The target is the addiction module toxin RelE from Pseudomonadota.

Target sequence: MPLPNGVCRLKLKWTRRALQQLKEAQEYISKDNPAAANDVAKHIAEATHLLLTQSQLGRTGRVKGTREWVVNKTPYLLAYTVENNTLQILSVIHSKQNWPRSL

Starting binder, an antibody Fv with a heavy chain (H:) and a light chain (L:), each numbered sequentially from its first residue: VH: QVQLQQSGGGSVKPGGSLKLSCSASGFTVSNYDMSWVRQTPEKRLEWVASMDSNGEAYYPDTVKGRFTISRDTVKNIVYLQMSSLRSEDTAMYYCVREYGPDFYWGQGTTVTVSS VL: DVLLTQTPLSLPVSLGEQASISCRSSQSVLSLFLSPFLEWYLQKPGQSPKLLIYKISERASGVPDRFSGSGSGTDFTLKISRVEAEDLGIYYCFQAFNDRWTFGGGTKLEIK

Here is the predicted structure of the unmutated complex.
């Protein structure tokens, strides 16, 4: 829905599952390397902010109506949807078959 | 010109109920996120309910189960049904609509819960 | 479950002086995602709150440039370079995440 000023704002939402997955990833990495955990969290945040402006960048996801974006310099991907002017992060998944290119 | 005209406040004893109304003009309530925010006598602002344009409702734990936001899209009214009221619910209640990065605020409705 | 803590609770200043108000969000990994959405509101006596700053440092329409916001992570600051009488009132920091809203406790700016 357009705003009164004619500015279209894409909202960001996270499912409970996606937030739990993010927390689990942070805790897992932080046990051995807190600095790396912080770096991974930064890259995931940067990816979500990028997708807010360019949501079509992700490839077509495995589940119909979803998209997937591999988070740069991490082994993680974001599964998401864009509906009703909302970018919704559905999952934060460790991509085992796509071994991290830089970690 | 967007207007949010509120009504339905008043005094009630603990355990009582009230239903607040927010009559909107200048826009259709189902096209926007609508929210209720209260300001306590200590001047703290507290969010108490939201309904998004899809009709999904959200509440903080402090009021979940006691407060219900709803709307009538024919009359263009947003409601806040308050039940099991406590003295700490005493506040000025505002109906709020998003507007770019800012909000439109209704004029406020006072709710007093005291024995 | 984000908490916003403002300091000070009361800030007496003389007209023309600088004022500085602090807002700190609770520690969590979420701060990296919420940081860009930190806002400041001013409620003047008898009025509803009005937006001053959004996205940490962006002034809302009509807000004078004597108001500036800064910060990152969990620590944010609102500065008023030269306080004027019209600046008196209560200042709130604010964040929203997943349609859940959090306000800071407020800082009352008043003339000394």

Every structure, contact and outcome below was computed by a prediction model; nothing was measured in an assay.

## Round 1: H:E98, H:G100, L:F37, L:A96

The replacements were H:E98->D and H:G100->T in CDR-H3, L:F37->L in CDR-L1 and L:A96->D in CDR-L3. Together they were predicted to stabilize the complex by a large margin, so all four were carried forward as the new incumbent.

H:E98 had formed a salt bridge, a pairing of opposite charges, with the target's R9; H:D98 formed one with the target's K11 instead. L:F37 had only brushed the target's H49, whereas L:L37 packed against L12, H49 and L52. L:D96 came lightly against K11, where alanine had made no steady contact, and H:T100 lay near R9 and N85. The binder also shifted on the target: the unchanged H:D33 gained a salt bridge with K13, while L:F97 lost its packing on W14. A likely reason for the gain is more negative charge beside the target's lysines, though the four changes were never separated.

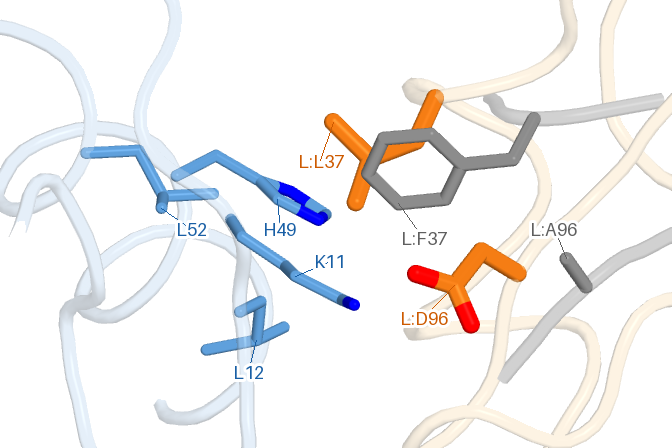
L:F37->L and L:A96->D near target residues K11, L12, H49 and L52, with the old side chains in gray, the new ones in orange and the target in blue. In every panel, a dashed line is a polar contact in that particular model; the discussion ignores those that don't recur across predictions.

## Round 2: H:T100, L:K55, L:D99

This round combined H:T100->M in CDR-H3, L:K55->R in CDR-L2 and L:D99->S in CDR-L3. The set was expected to hurt binding badly, and the incumbent stayed.

L:D99 had held salt bridges with the target's K11 and K13; L:S99 only grazed them. The other two replacements actually added contacts: H:M100 packed on N85, and L:R55 packed on H49 and T53 and hydrogen-bonded to the backbone of C8. The pose moved as well, and L:F33 lost W14 while L:P36 lost H49. Serine carries no charge to pair with lysine, which may explain part of the loss.

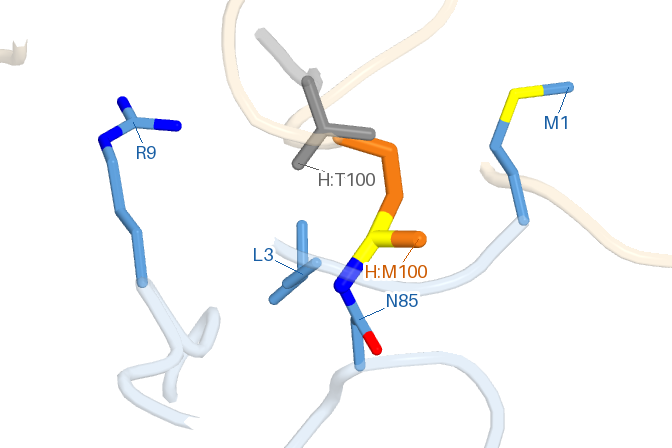
H:T100->M beside target residues M1, L3, R9 and N85.

## Round 3: H:T100, H:F103, L:F33

H:T100->G and H:F103->D in CDR-H3 were tried with L:F33->Y in CDR-L1. The trio was predicted to be a far weaker binder than the incumbent, which was kept.

In the incumbent, L:F33 sat among the target's W14, L22, I44 and A45, and its backbone hydrogen-bonded to H49. H:T100 made only light contact with R9 and N85, and H:F103 had no steady contact at all. The model could not place the new version with confidence, so its contacts are unknown. Tyrosine's added hydroxyl may sit poorly in so greasy a pocket, but H:F103->D could equally have done the harm.

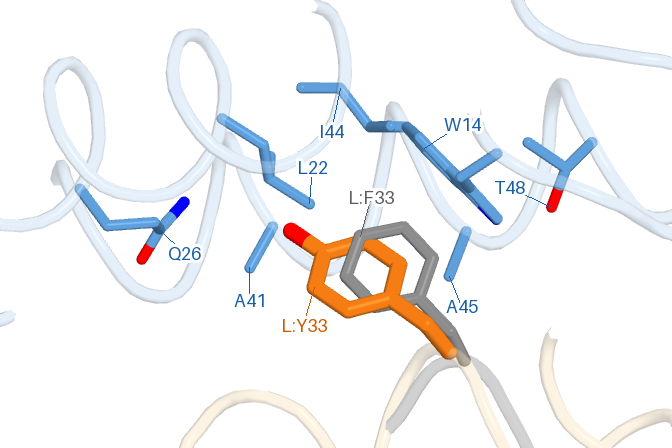
L:F33->Y near target residues W14, L22, Q26, A41, I44, A45 and T48.

## Round 4: H:D33, L:F33, L:Y54, L:N98

Four replacements came together: H:D33->S in CDR-H1, L:F33->W in CDR-L1, L:Y54->R in the light-chain framework and L:N98->G in CDR-L3. They were predicted to destabilize the complex severely, and none was kept.

Each removed or altered a working contact. H:D33 had salt bridges with K11 and K13; L:Y54 packed on L3 and R9; L:N98 packed on W14, and its side chain hydrogen-bonded to that residue's backbone. No reliable pose emerged for the variant. One plausible strain is charge: L:R54 would have put a positive side chain where tyrosine had met the target's positive R9.

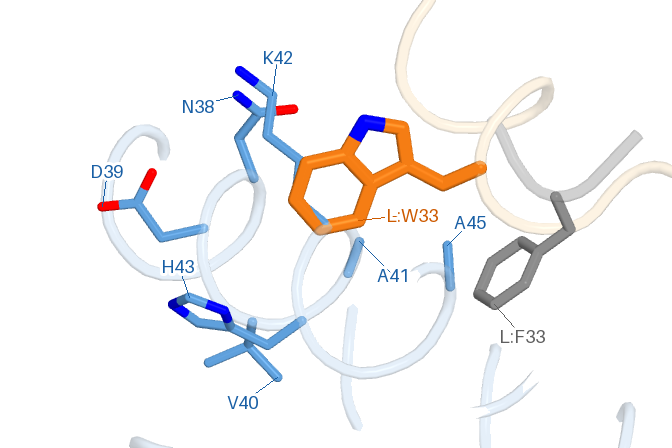
L:F33->W, laid onto the incumbent's pose, near target residues N38, D39, V40, A41, K42, H43 and A45.

## Round 5: L:P36, L:E39, L:K55

The replacements were L:P36->N and L:E39->Y in CDR-L1, and L:K55->L in CDR-L2. A much weaker binder was expected, and the incumbent remained.

L:P36 had packed on the target's H49, L:E39 had formed a salt bridge with R9, and L:K55 had only skimmed T53. The model gave no trustworthy placement of the new side chains. Tyrosine cannot replace glutamate's negative charge opposite R9, a probable but unisolated cost.

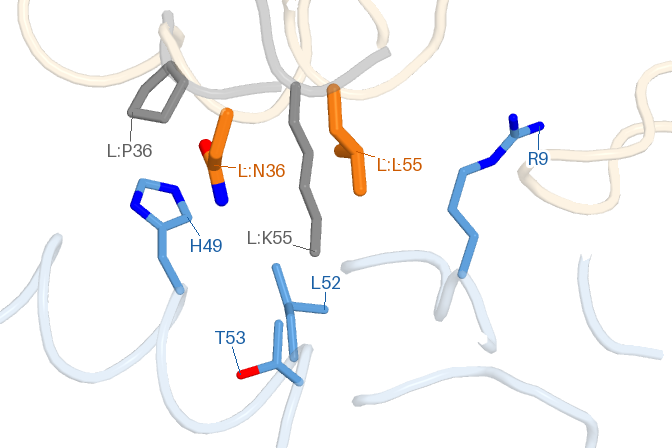
L:P36->N and L:K55->L, laid onto the incumbent's pose, near target residues R9, H49, L52 and T53.

## Round 6: L:F33, L:L37, L:E39, L:N98

L:F33->Y, L:L37->A and L:E39->D in CDR-L1 joined L:N98->Q in CDR-L3. This combination, too, was predicted to destabilize the complex strongly, and it was dropped.

The incumbent's L:L37 packed on L12, H49 and L52, and alanine is too small to cover that much surface, which may have contributed. L:D39 kept its charge on a shorter side chain, and L:Q98 kept an amide on a longer one. Whether either preserved its old partner, R9 or W14, cannot be told, because the pose was not confident.

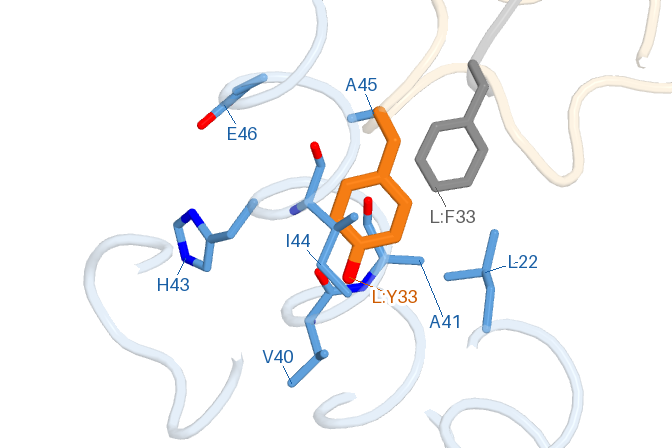
L:F33->Y, laid onto the incumbent's pose, near target residues L22, V40, A41, H43, I44, A45 and E46.

## Round 7: H:T100, L:L32, L:L37

Here H:T100->P in CDR-H3 was paired with L:L32->F and L:L37->F in CDR-L1. The outcome was expected to be far worse than the incumbent, which stayed in place.

L:L32 had packed on the target's A41 and K42, and L:L37 on L12, H49 and L52. Both new residues were still hydrophobic, so loss of greasy character is not the explanation. Their larger rings may have fitted less well, but without a confident pose this remains a guess.

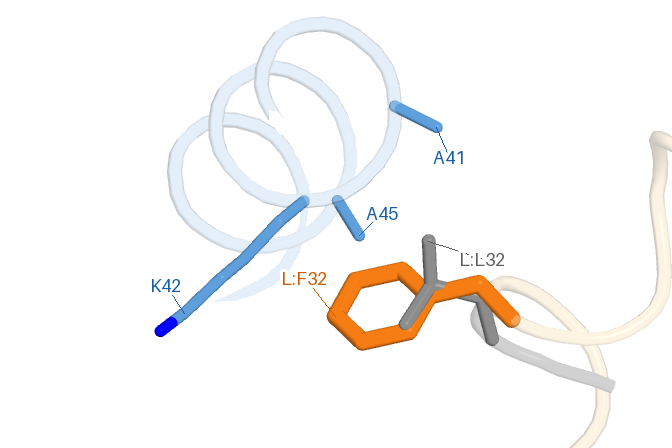
L:L32->F near target residues A41, K42 and A45.

## Round 8: H:P101, L:L32, L:F33

The round tested H:P101->A in CDR-H3 with L:L32->G and L:F33->L in CDR-L1. It was expected to hurt binding plainly, though not as drastically as the largest losses, and the incumbent was retained.

This time the contacts could be read. L:G32 had no side chain to pack on A41 and K42 and merely touched A45. L:L33 kept W14, I44 and A45 but lost L22 and the backbone hydrogen bond to H49. H:A101 gained a backbone hydrogen bond to R9. The pose shifted, and L:L37 gave up L52. The reduced hydrophobic contact in CDR-L1 probably outweighed the gain at R9.

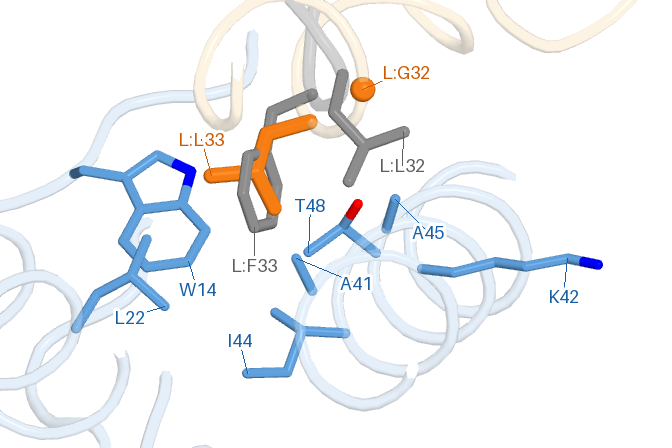
L:F33->L and L:L32->G near target residues W14, L22, A41, K42, I44, A45 and T48.

## Round 9: H:Y99, L:F33, L:L37

H:Y99->H in CDR-H3 was combined with L:F33->L and L:L37->F in CDR-L1. The result was predicted to be a clearly weaker binder, so nothing was carried forward.

L:L33 held W14, A45 and the backbone hydrogen bond to H49, but not L22 or I44. L:F37 touched the same three target residues as leucine had: L12, H49 and L52. H:H99 made slight contact with N85, where tyrosine had none that was steady, and the unchanged L:L32 lost A41. Thinner packing around L:33 may account for some of the loss.

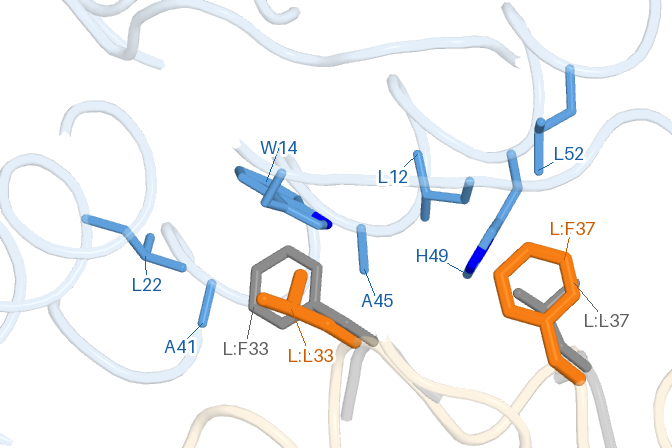
L:F33->L and L:L37->F near target residues L12, W14, L22, A41, A45, H49 and L52.

## Round 10: H:T100, L:F33, L:L37

The same two light-chain replacements, L:F33->L and L:L37->F, were now joined by H:T100->S in CDR-H3. The model predicted strong destabilization, and the incumbent stood.

H:T100 had only light contacts with R9 and N85, and serine differs from it by a single methyl group. That small change does not obviously explain so large a drop, and with no dependable pose the contacts offer no answer.

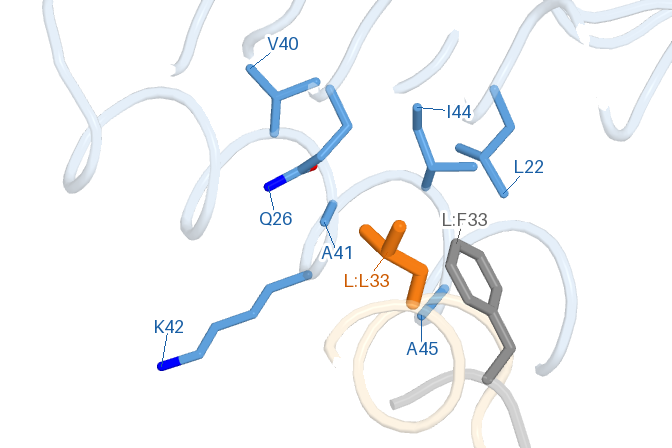
L:F33->L, laid onto the incumbent's pose, near target residues L22, Q26, V40, A41, K42, I44 and A45.

## Round 11: H:D98, L:L37, L:E39, L:N98

The replacements were H:D98->Y in CDR-H3, L:L37->K and L:E39->Y in CDR-L1, and L:N98->A in CDR-L3. As a group they were expected to hurt binding greatly, and they were set aside.

The incumbent had salt bridges from H:D98 to K11 and from L:E39 to R9, hydrophobic packing by L:L37, and a side-chain hydrogen bond from L:N98 to the backbone of W14. No pose could be trusted for the variant. Losing two negative charges and adding a positive one opposite a basic target surface is a reasonable suspect.

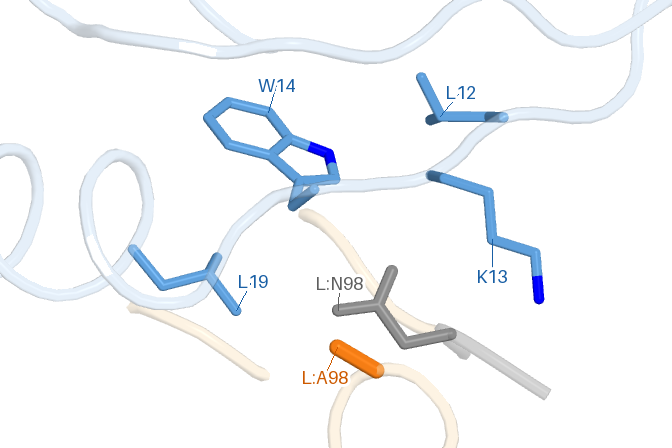
L:N98->A near target residues L12, K13, W14 and L19.

## Round 12: L:L32, L:F33, L:P36

Three neighbors in CDR-L1 changed: L:L32->H, L:F33->I and L:P36->I. The trio was predicted to stabilize the complex, a plain gain, and all three became part of the new incumbent.

L:H32 kept the packing on A41 and K42 and added a hydrogen bond to N38, plus one from its own backbone to H49. L:I33 kept W14, A45 and its backbone hydrogen bond to H49, but gave up L22 and I44. L:I36 still packed on H49. Elsewhere, H:D52 gained a salt bridge with K13 as H:D33 lost its own, L:L30 reached L19, L:F97 moved from L19 to L12, and L:L37 lost L52. Histidine's polar ring can hydrogen-bond where leucine cannot, which probably helped.

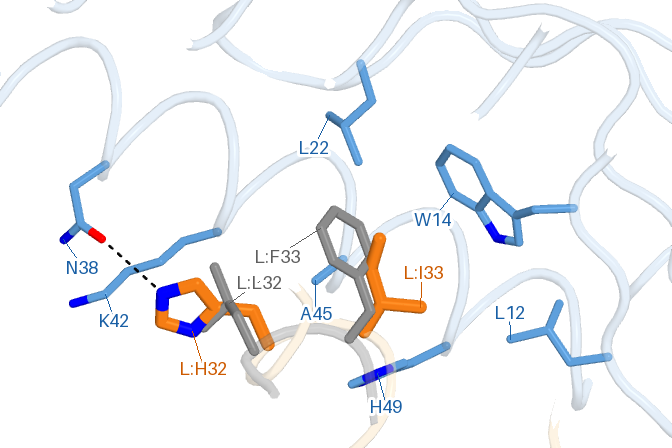
L:F33->I and L:L32->H near target residues L12, W14, L22, N38, K42, A45 and H49.

## Round 13: H:Y99, L:I33, L:I36, L:E39

Against the new incumbent came H:Y99->V in CDR-H3, with L:I33->F, L:I36->K and L:E39->Q in CDR-L1. A far weaker binder was predicted, and the replacements were discarded.

H:Y99 now packed on the target's N85, L:I36 on H49, and L:E39 bridged to R9. The variant had no confident pose. Glutamine is close to glutamate in size but neutral, so the lost charge opposite R9 may have mattered.

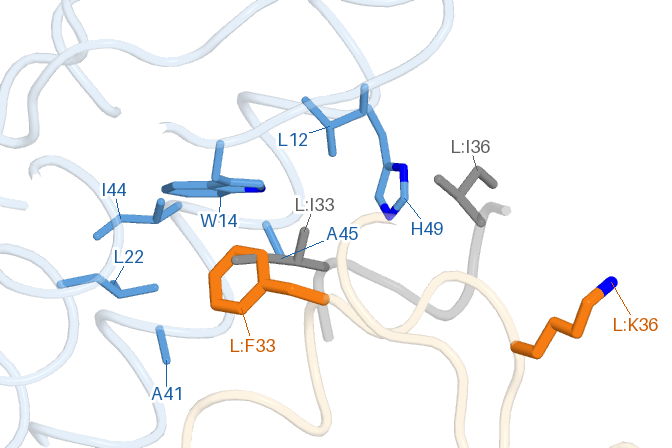
L:I33->F and L:I36->K near target residues L12, W14, L22, A41, I44, A45 and H49.

## Round 14: H:Y99, L:H32, L:I33, L:L37

H:Y99->H in CDR-H3 accompanied L:H32->L, L:I33->L and L:L37->F in CDR-L1. The set was expected to destabilize the complex markedly, leaving the incumbent unchanged.

L:L32 kept only A41, losing K42 and the hydrogen bonds to N38 and H49. L:L33 regained L22 and I44 but lost W14 and its backbone hydrogen bond to H49. H:H99 moved from N85 to C8, and L:F37 added L52. The pose shifted, and L:E39 lost its salt bridge with R9. New packing apparently did not repay the lost polar contacts.

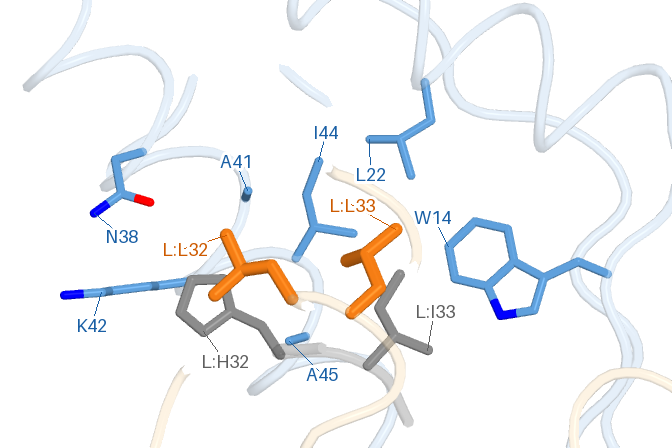
L:I33->L and L:H32->L near target residues W14, L22, N38, A41, K42, I44 and A45.

## Round 15: H:P101, L:D96, L:F97

This round put H:P101->N in CDR-H3 together with L:D96->G and L:F97->L in CDR-L3. It was predicted to weaken binding heavily, and the incumbent was kept.

H:P101 had packed on N5, with a backbone hydrogen bond to R9; L:D96 had formed a salt bridge with K11; L:F97 had packed on L12 and W14. The replacements could not be placed reliably. Glycine has no charge to offer K11, one likely contributor among three.

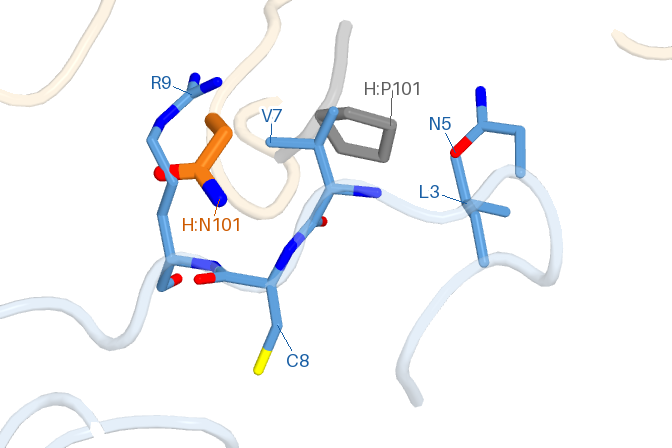
H:P101->N, laid onto the incumbent's pose, near target residues L3, N5, V7, C8 and R9.

## Round 16: H:D33, H:Y99, H:T100, L:E39

The replacements were H:D33->N in CDR-H1, H:Y99->D and H:T100->S in CDR-H3, and L:E39->D in CDR-L1. They were expected neither to help nor to hurt appreciably, so the incumbent stayed.

H:N33 still packed on K11 but lost the salt bridge. H:D99 gave up N85 for a faint touch on L3, and H:S100 remained a light contact. L:D39 kept the salt bridge with R9, as both acids carry the same charge. H:P101 gained packing on R9, and L:D99 on K13, which may have offset the losses.

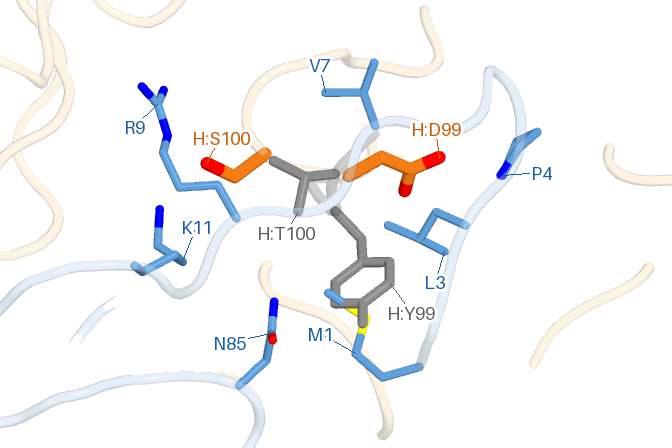
H:Y99->D and H:T100->S near target residues M1, L3, P4, V7, R9, K11 and N85.

## The overall best design

The best design was the one that emerged from round 12. It was predicted to be a far stronger binder than the starting antibody, with a confident interface.

Final binder, heavy and light chains: VH: QVQLQQSGGGSVKPGGSLKLSCSASGFTVSNYDMSWVRQTPEKRLEWVASMDSNGEAYYPDTVKGRFTISRDTVKNIVYLQMSSLRSEDTAMYYCVRDYTPDFYWGQGTTVTVSS VL: DVLLTQTPLSLPVSLGEQASISCRSSQSVLSHILSILLEWYLQKPGQSPKLLIYKISERASGVPDRFSGSGSGTDFTLKISRVEAEDLGIYYCFQDFNDRWTFGGGTKLEIK

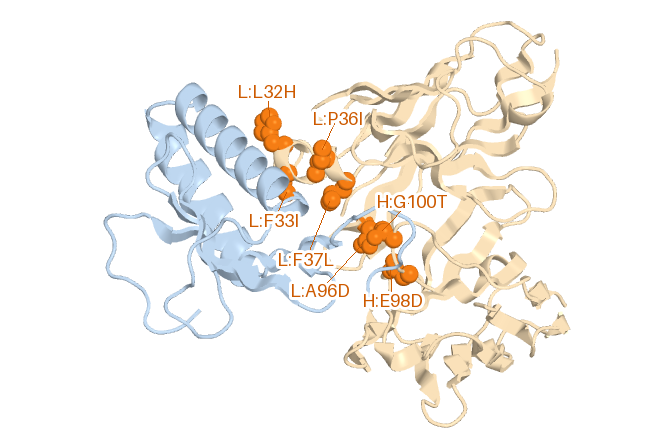
The whole final complex, with the target in pale blue, the binder in pale orange and the side chains that differ from the start as orange spheres.

## What this target wants from a binder

The predictions favor negative charge opposite RelE's basic strand residues. In the best design, H:D33, H:D98 and L:D96 paired with K11, while H:D52 and L:D99 paired with K13. Rounds that neutralized H:98, L:96 or L:99 all fared much worse, though always alongside other changes. H:33 was less strict: asparagine appeared in a round that broke even. At L:39, an acid suited R9; neutral replacements appeared only in heavy losses, while aspartate had mixed results.

CDR-L1 needs side chains that fit the helices and the strand beside them. Histidine at L:32, isoleucine at L:33 and isoleucine at L:36 arrived together, so their shares of the gain are unknown. At L:33, tyrosine, tryptophan and leucine appeared only in losing rounds. Leucine's failure shows that being hydrophobic is not enough. At L:37, leucine was favored; alanine, lysine and a return to phenylalanine all accompanied losses.

In CDR-L3, the predictions support keeping L:N98, which joined K13 and W14, and L:F97, which covered L12 and W14. H:P101 is also best left alone. H:99 and H:100 seem more forgiving, since both changed in the round that broke even, yet other replacements there accompanied losses.

What to avoid, then, is removing acids near K11, K13 and R9, adding positive charge there, or trading a good fit in CDR-L1 for mere bulk. Because nearly every lesson rests on combined replacements, single changes would be the natural next test.